Substitutions in a minibinder against ribosomal protein uL6

The target is large ribosomal subunit protein uL6 from Cytophaga hutchinsonii.

Target sequence: MSRIGKLPVTLPEKVELSVSPSNLVTVKGPKGTLTQQVDVDIKVSVEDGKVVVARPTEQKRHKALHGLYRSLISNMVQGVSQGYKVELELVGVGYKATATNNILELSLGYSHGIFLKLPSEISASALTEKGKNPIVTLECIDKQLIGQVSAKIRSLRKIEPYKGKGVRFKGEVVRRKAGKTASK

Starting binder sequence: DDEYEVVEEDDFFFVVFVEEDDEDDDEEDHEKRLKRILKLFKKLEKIVGSNVLYIVFLYKKKQ

Folding the sequences together gives this model.
């Protein structure tokens, strides 16, 4: 059985990866630069335009770190080359979204206003097409960051299982319960 | 006079409660409100940093 992560990560054109003496991995591409500190036991190198992540042993810890860093580096390469995009849909009567620079204003049916200052790494926009739900679009090169931010925005009004109101990923399949299943 | 309370939820999320002064004709000037919120965010960024998510809940004072 080959070592997990033996499949190298292909570096797209204009994406460069370097590793410092302290095992800090830097990935630079057209959309920006990301860094990741890698456990000193895991070796990262670039061979023939591909990133090779190697573990020293078959121990459980090394296997886990190997898979983790291969995935993180793969995400970084995609992030600095193509970027990540998340679309959130506001499902509910009167729900609104407005984005200005890094400030996202939401109306989610509460009696108070909601304003978010997004991390500067995230680009946000909002669009409401006539007769459709508002869509908030987030873009970022850092997959973990955009994931954390999108999860928090969804938590401001979680999808309600009976009517499906709330904040969801666009195209998300929401499991709904029939009517008053709990009879409360 | 802007009164606000910062509630730190974790290393990444900062929740801020802001009460709106009802003497400001707040219905008339959404642009003024946005500028005040932007100023607050810039102040907070100097204290905490720009790599976190800030969430402001804006409440009306009256009732």
């Amino acid at each position: 059985m080959s070592r997990i992560g033996k499949l190298p990560v292909t570096l797209p054109e204009k994406v460069e990866l370097s590793v410092s003496p302290s095992n800090l991995v830097t990935v630079k591409g057209p959309k920006g630069t990301l860094t990741q500190q890698v456990d000193v036991d895991i070796k990262v190198s670039v061979e023939d335009g591909k990133v090779v992540v190697a573990r020293p042993t078959e121990q459980k810890r090394h296997k886990a770190l190997h898979g983790l860093y291969r995935s993180l580096i793969s995400n970084m390469v995609q992030g600095v080359s193509q970027g990540y995009k998340v679309e959130l849909e506001l499902v509910g009567v009167g729900y609104k979204a407005t984005a200005t620079n890094n400030i996202l204003e939401l109306s989610l049916g509460y009696s108070h206003g909601i304003f978010l200052k997004l991390p500067s790494e995230i680009s946000a926009s909002a669009l409401t097409e006539k007769g459709k739900n508002p869509i908030v679009t987030l873009e970022c090169i850092d997959k973990q960051l955009i994931g954390q931010v999108s999860a928090k925005i969804r938590s401001l009004r979680k999808i309600e299982p009976y009517k499906g109101k709330g904040v969801r990923f666009k195209g998300e399949v929401v499991r709904r319960k029939a009517g008053k299943t709990a009879s409360k | 006079d802007d009164e606000y309370e910062v509630v730190e939820e974790d290393d990444f999320f900062f929740v801020v409660f802001v009460e709106e002064d009802d003497e400001d004709d707040d219905e008339e000037d959404h642009e003024k409100r946005l500028k005040r919120i932007l100023k607050l965010f810039k102040k907070l960024e100097k204290i905490v940093g720009s790599n976190v998510l800030y969430i402001v809940f804006l409440y009306k004072k009256k009732q």

All structures and effects on binding here are computed by a predictive model, not measured.

The starting binder is the first reference. Its F41 rests against target I103, F115, L116 and K117, and its L53 against target L116, L118, P119 and K152. What do F41->K and L53->W do together?

Prediction: The variant is inferior by the score and cannot be placed reliably. Either charge or extra bulk could disturb these largely nonpolar contacts.

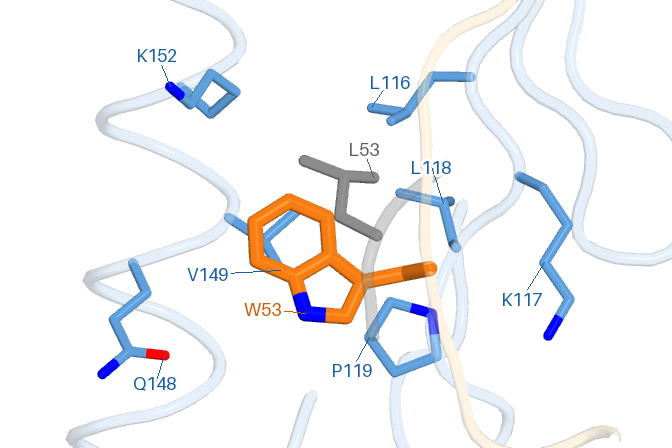
L53->W near target L116, L118, P119 and K152, with the old side chain gray, the new one orange and target residues blue. These views use one predicted model apiece and draw its polar contacts as dashes; a bond that most other predictions lack is treated as absent in the text.

What about F41->Y alone, adding a hydroxyl to the helix residue that meets target I103 and F115?

Prediction: By the score it is inferior, and its placement is uncertain. This patch probably prefers a wholly nonpolar ring.

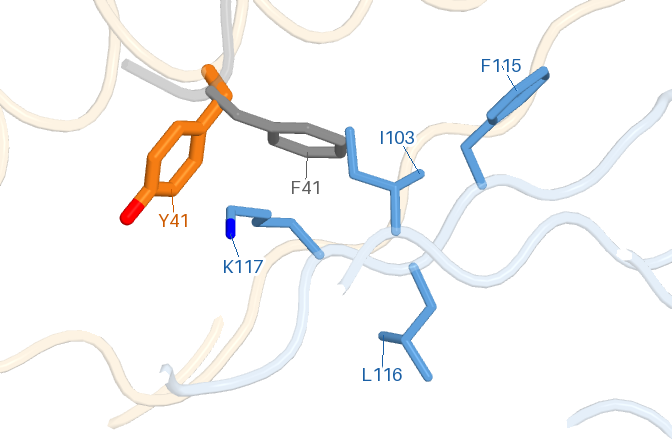
F41->Y beside target I103, F115, L116 and K117.

Binder loop residue F12 touches target P119, L145, Q148 and V149, while I37 in the binder helix meets target F115. How does F12->A with I37->V fare?

Prediction: It is inferior by the score. V37 still reaches target F115, but A12 has no lasting contact, making the shortened loop side chain the likelier cause.

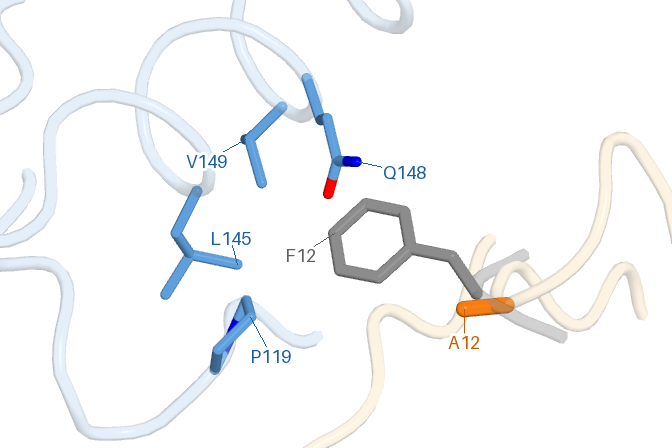
F12->A near target P119, L145, Q148 and V149.

On the binder's third strand, F57 lies against target H112, I114 and L156. What follows from F57->M together with F12->H in the loop?

Prediction: The score rates the pair inferior. H12 keeps only target Q148, M57 keeps only target H112, and binder L58 stops packing against target G113. Reduced nonpolar contact at either site may be responsible.

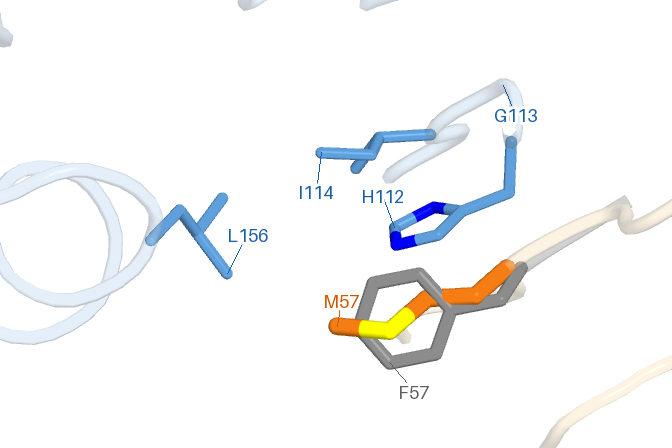
F57->M beside target H112, I114 and L156.

Binder V56, on the same strand, forms a backbone hydrogen bond with target F115. Does V56->H matter?

Prediction: The variant is far inferior by the score, with no dependable bound arrangement. A larger, more polar side chain may not fit where the strands pair.

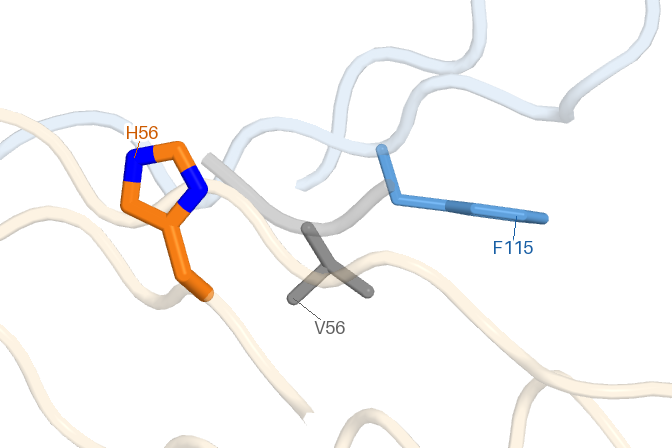
V56->H laid onto the reference pose, beside target F115.

Binder Y54 lies against target K117 and bonds to its backbone, while I55 touches target L116 and K152. What is the effect of Y54->S with I55->L?

Prediction: This is inferior by the score. S54 only grazes target L116 and K117, and L55 target F115 and L116. Packing of binder L53 on target P119 and binder L58 on target G113 is lost, suggesting a looser strand.

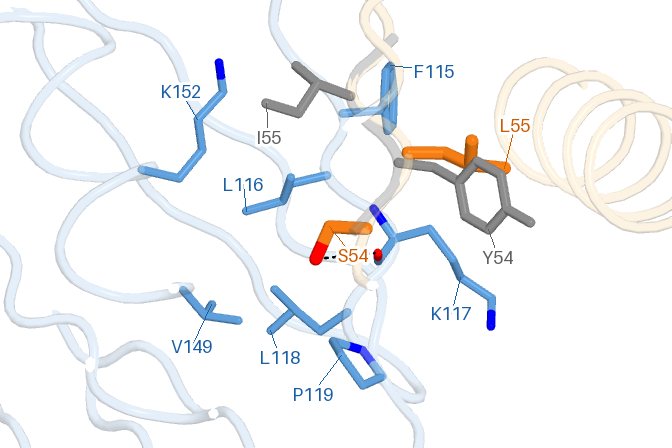
Y54->S and I55->L near target F115, L116, K117 and K152.

Binder loop residue D11 has no stable target contact, whereas F57 meets target H112, I114 and L156. What happens with D11->P and F57->L?

Prediction: The variant is superior by the score and becomes the reference. P11 makes no steady contact either, and L57 retains target H112 and I114. The contacts do not explain the gain; proline might stiffen the loop, or leucine might fit more easily.

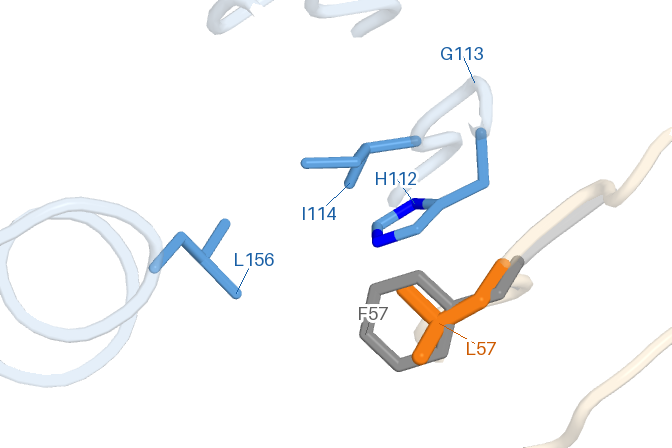
F57->L beside target H112, I114 and L156.

F13, on the binder's second strand, leans on target K152, and F41 covers the patch around target I103 and F115. How do F13->Y and F41->D compare?

Prediction: They are far inferior by the score, and no reliable complex emerges. Burying aspartate on that patch is probably costly, though Y13 may contribute.

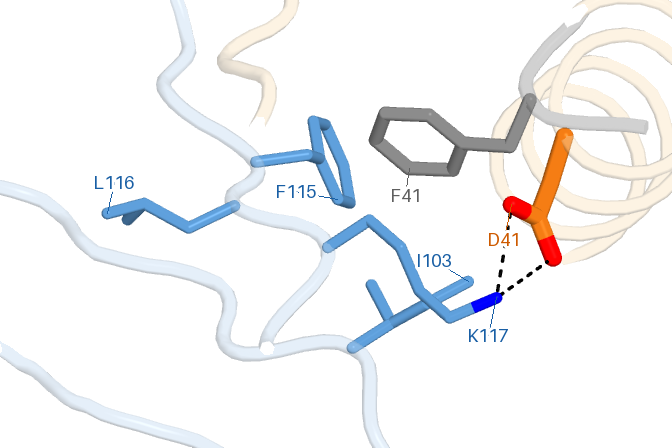
F41->D near target I103, F115, L116 and K117.

Binder L58 bonds to the backbone of target G113 and touches target F115. What does L58->K do?

Prediction: By the score the result is far inferior, with the binder's position unresolved. A charge seems poorly suited to lying against the target's aromatic ring.

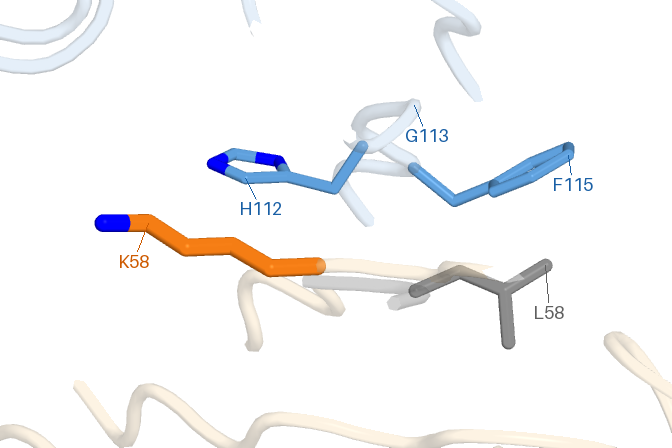
L58->K beside target H112, G113 and F115.

Binder F12 contacts target L145, Q148 and V149, and E45 in the helix forms a salt bridge with target K117. What comes of F12->Y with E45->W?

Prediction: The combination is far inferior by the score and has no trustworthy pose. Tryptophan cannot supply the charge pair, and tyrosine adds polarity to the loop; either could matter.

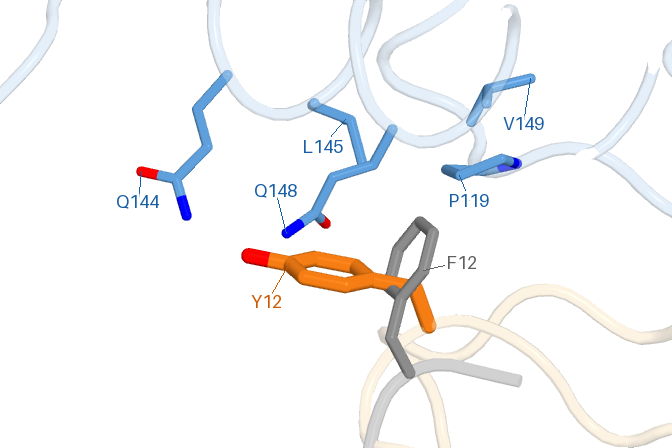
F12->Y near target L145, Q148 and V149.

What if E45->Q neutralizes the partner of target K117, while L58->V shortens the side chain against target F115?

Prediction: The variant is inferior by the score. V58 preserves the backbone bond to target G113 and the contact with target F115, but Q45 hardly reaches target K117. The missing salt bridge is a plausible cause, though not isolated.

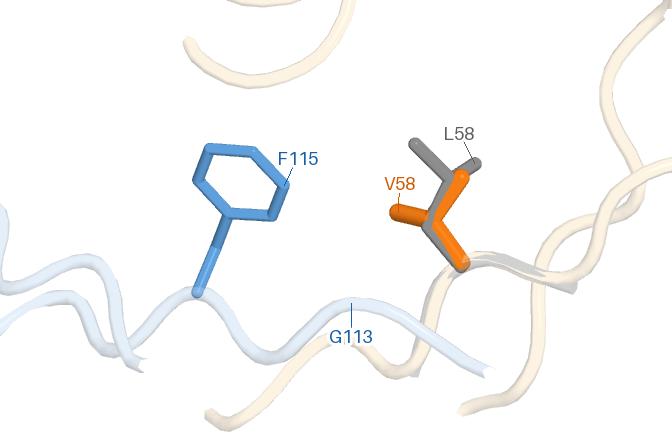
L58->V beside target G113 and F115.

Binder F13 touches target K152, and V56 pairs with the backbone of target F115. How are F13->I and V56->T received?

Prediction: The score marks them far inferior, and the binder finds no clear seat. Threonine is about valine's size, so its polarity or the loss of the ring at binder position 13 may be the difficulty.

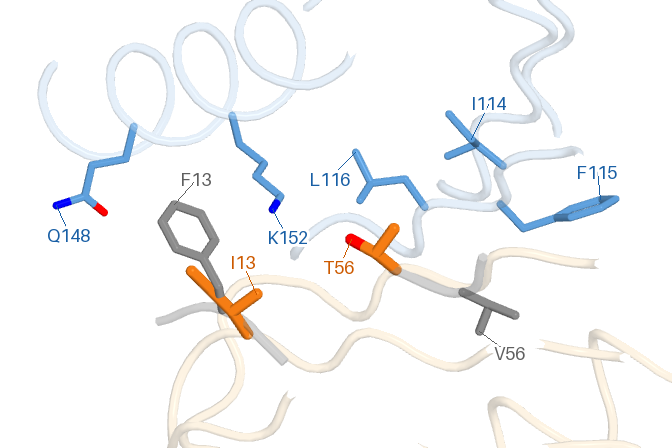
F13->I and V56->T near target F115, Q148 and K152.

Binder V56 and L58 make backbone bonds to target F115 and G113, respectively. What results from V56->Q with L58->K?

Prediction: This variant is far inferior by the score, without a credible docking. L58->K does that alone, so little can be inferred about glutamine.

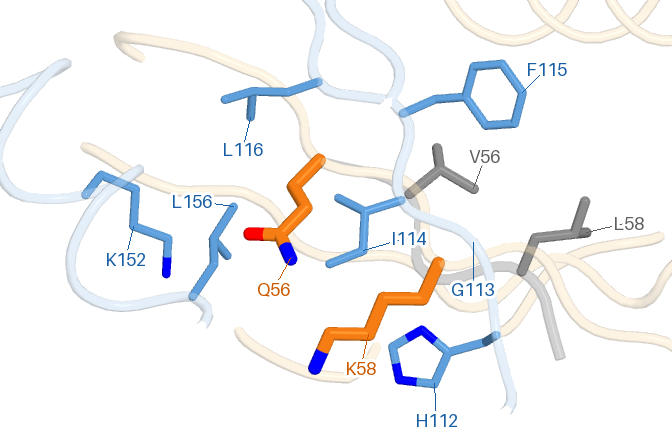
V56->Q and L58->K along target G113, I114 and F115.

Binder Y59 ends the third strand, against target H112. What does Y59->P bring?

Prediction: Superior by the score, it is carried into the reference. P59 only brushes target S111 and H112, but binder F17 now meets target H112, and binder K60 hydrogen bonds to target S107 and the backbone of target S111. Binder L53 loses target L116, L118 and K152. Proline may help by shaping the backbone so that other residues engage.

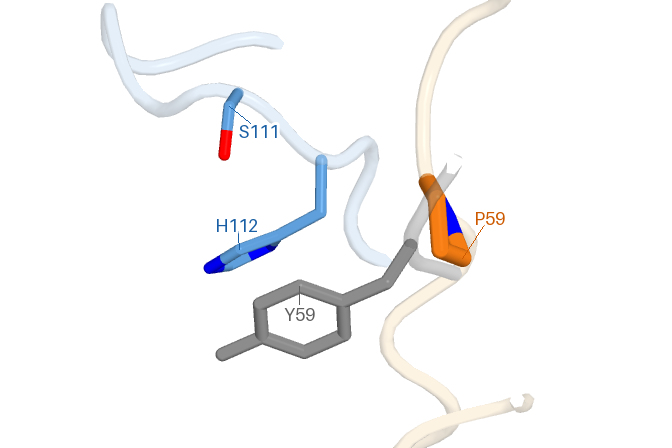
Y59->P beside target S111 and H112.

The ring of binder F13 lies against target K152. What happens when F13->D puts a negative charge there?

Prediction: The variant is far inferior by the score, although D13 touches target K152 and forms a salt bridge with it. Binder F12 regains target V149 and binder L53 target L116 and L118, while binder F17 loses target H112 and binder K60 its bond to target S107. An exposed charge pair apparently cannot replace aromatic packing.

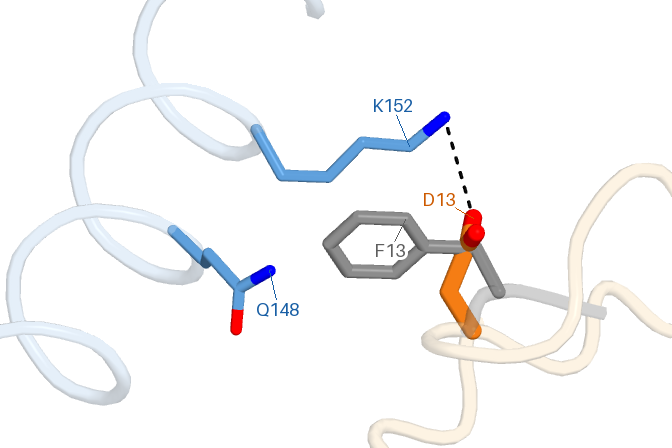
F13->D near target Q148 and K152.

Binder Y54 and V56 pair with the backbone at target K117 and F115. How do Y54->Q and V56->Q perform?

Prediction: They prove far inferior by the score, leaving the complex undefined. Glutamine can make the same backbone bonds, so the original side chains probably support the strand's shape or packing.

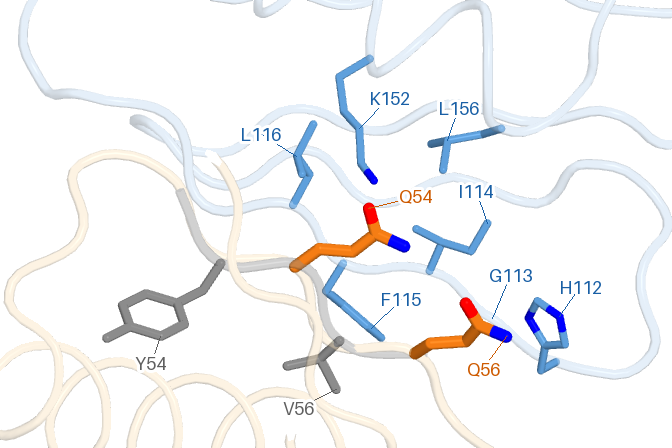
Y54->Q and V56->Q near target I114, F115 and L116.

Binder F12 now touches target L145 and Q148, and I37 touches target F115. What is the outcome of F12->L with I37->V?

Prediction: The pair is superior by the score and is kept. Both residues retain those contacts. Binder L34 gains target F115 and binder L53 target L116 and L118, while binder K60 loses its bond to target S107. Since I37->V also accompanies the inferior F12->A on an earlier reference, leucine probably supplies nonpolar bulk that alanine lacks, but neither substitution is tested alone.

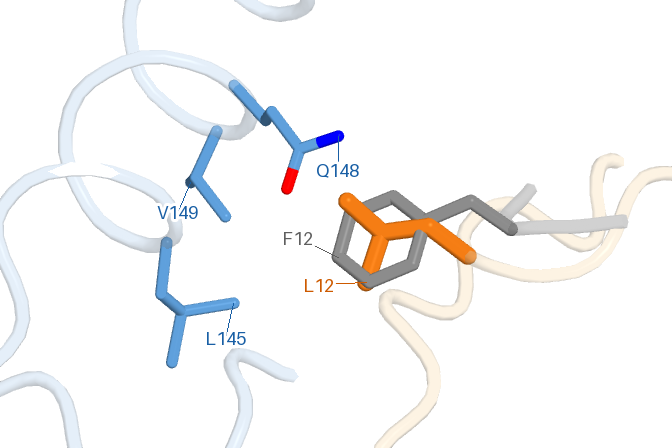
F12->L near target L145, Q148 and V149.

The best design overall carries D11->P, F12->L, I37->V, F57->L and Y59->P. It is far superior to the start by the score, and its interface is predicted with confidence.

Final binder sequence: DDEYEVVEEDPLFFVVFVEEDDEDDDEEDHEKRLKRVLKLFKKLEKIVGSNVLYIVLLPKKKQ

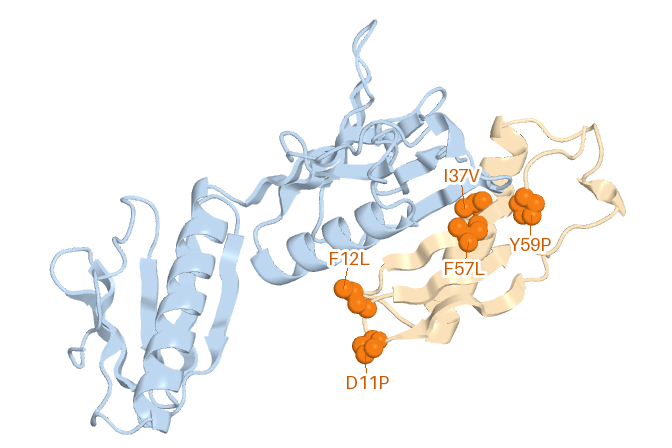
The final complex, with the target pale blue, the binder pale orange and side chains that differ from the start as orange spheres.

The predictions favor a binder strand whose Y54, V56 and L58 pair with the backbone of target K117, F115 and G113, with nonpolar side chains at binder positions 53 and 55 to 58. Proline suits position 59, beside K60, which finally bonds to the backbone of target Y110 and S111. The binder helix covers the patch around target I103 and F115 with nonpolar L34, V37, L38 and F41, flanked by H30 bonding to target E105 and acidic E45 pairing with target K117. Against the target helix, the favored design places leucine at binder position 12 by target L145 and Q148, and phenylalanine at 13 by target K152, which also pairs with binder E8.

The predictions disfavor tyrosine at binder position 41, histidine at 56, lysine at 58 and aspartate at 13, even with its new salt bridge. Less directly, paired substitutions argue against charge at 41, other polar residues at 54 or 56, small or polar residues at 12, and removing the acid at 45.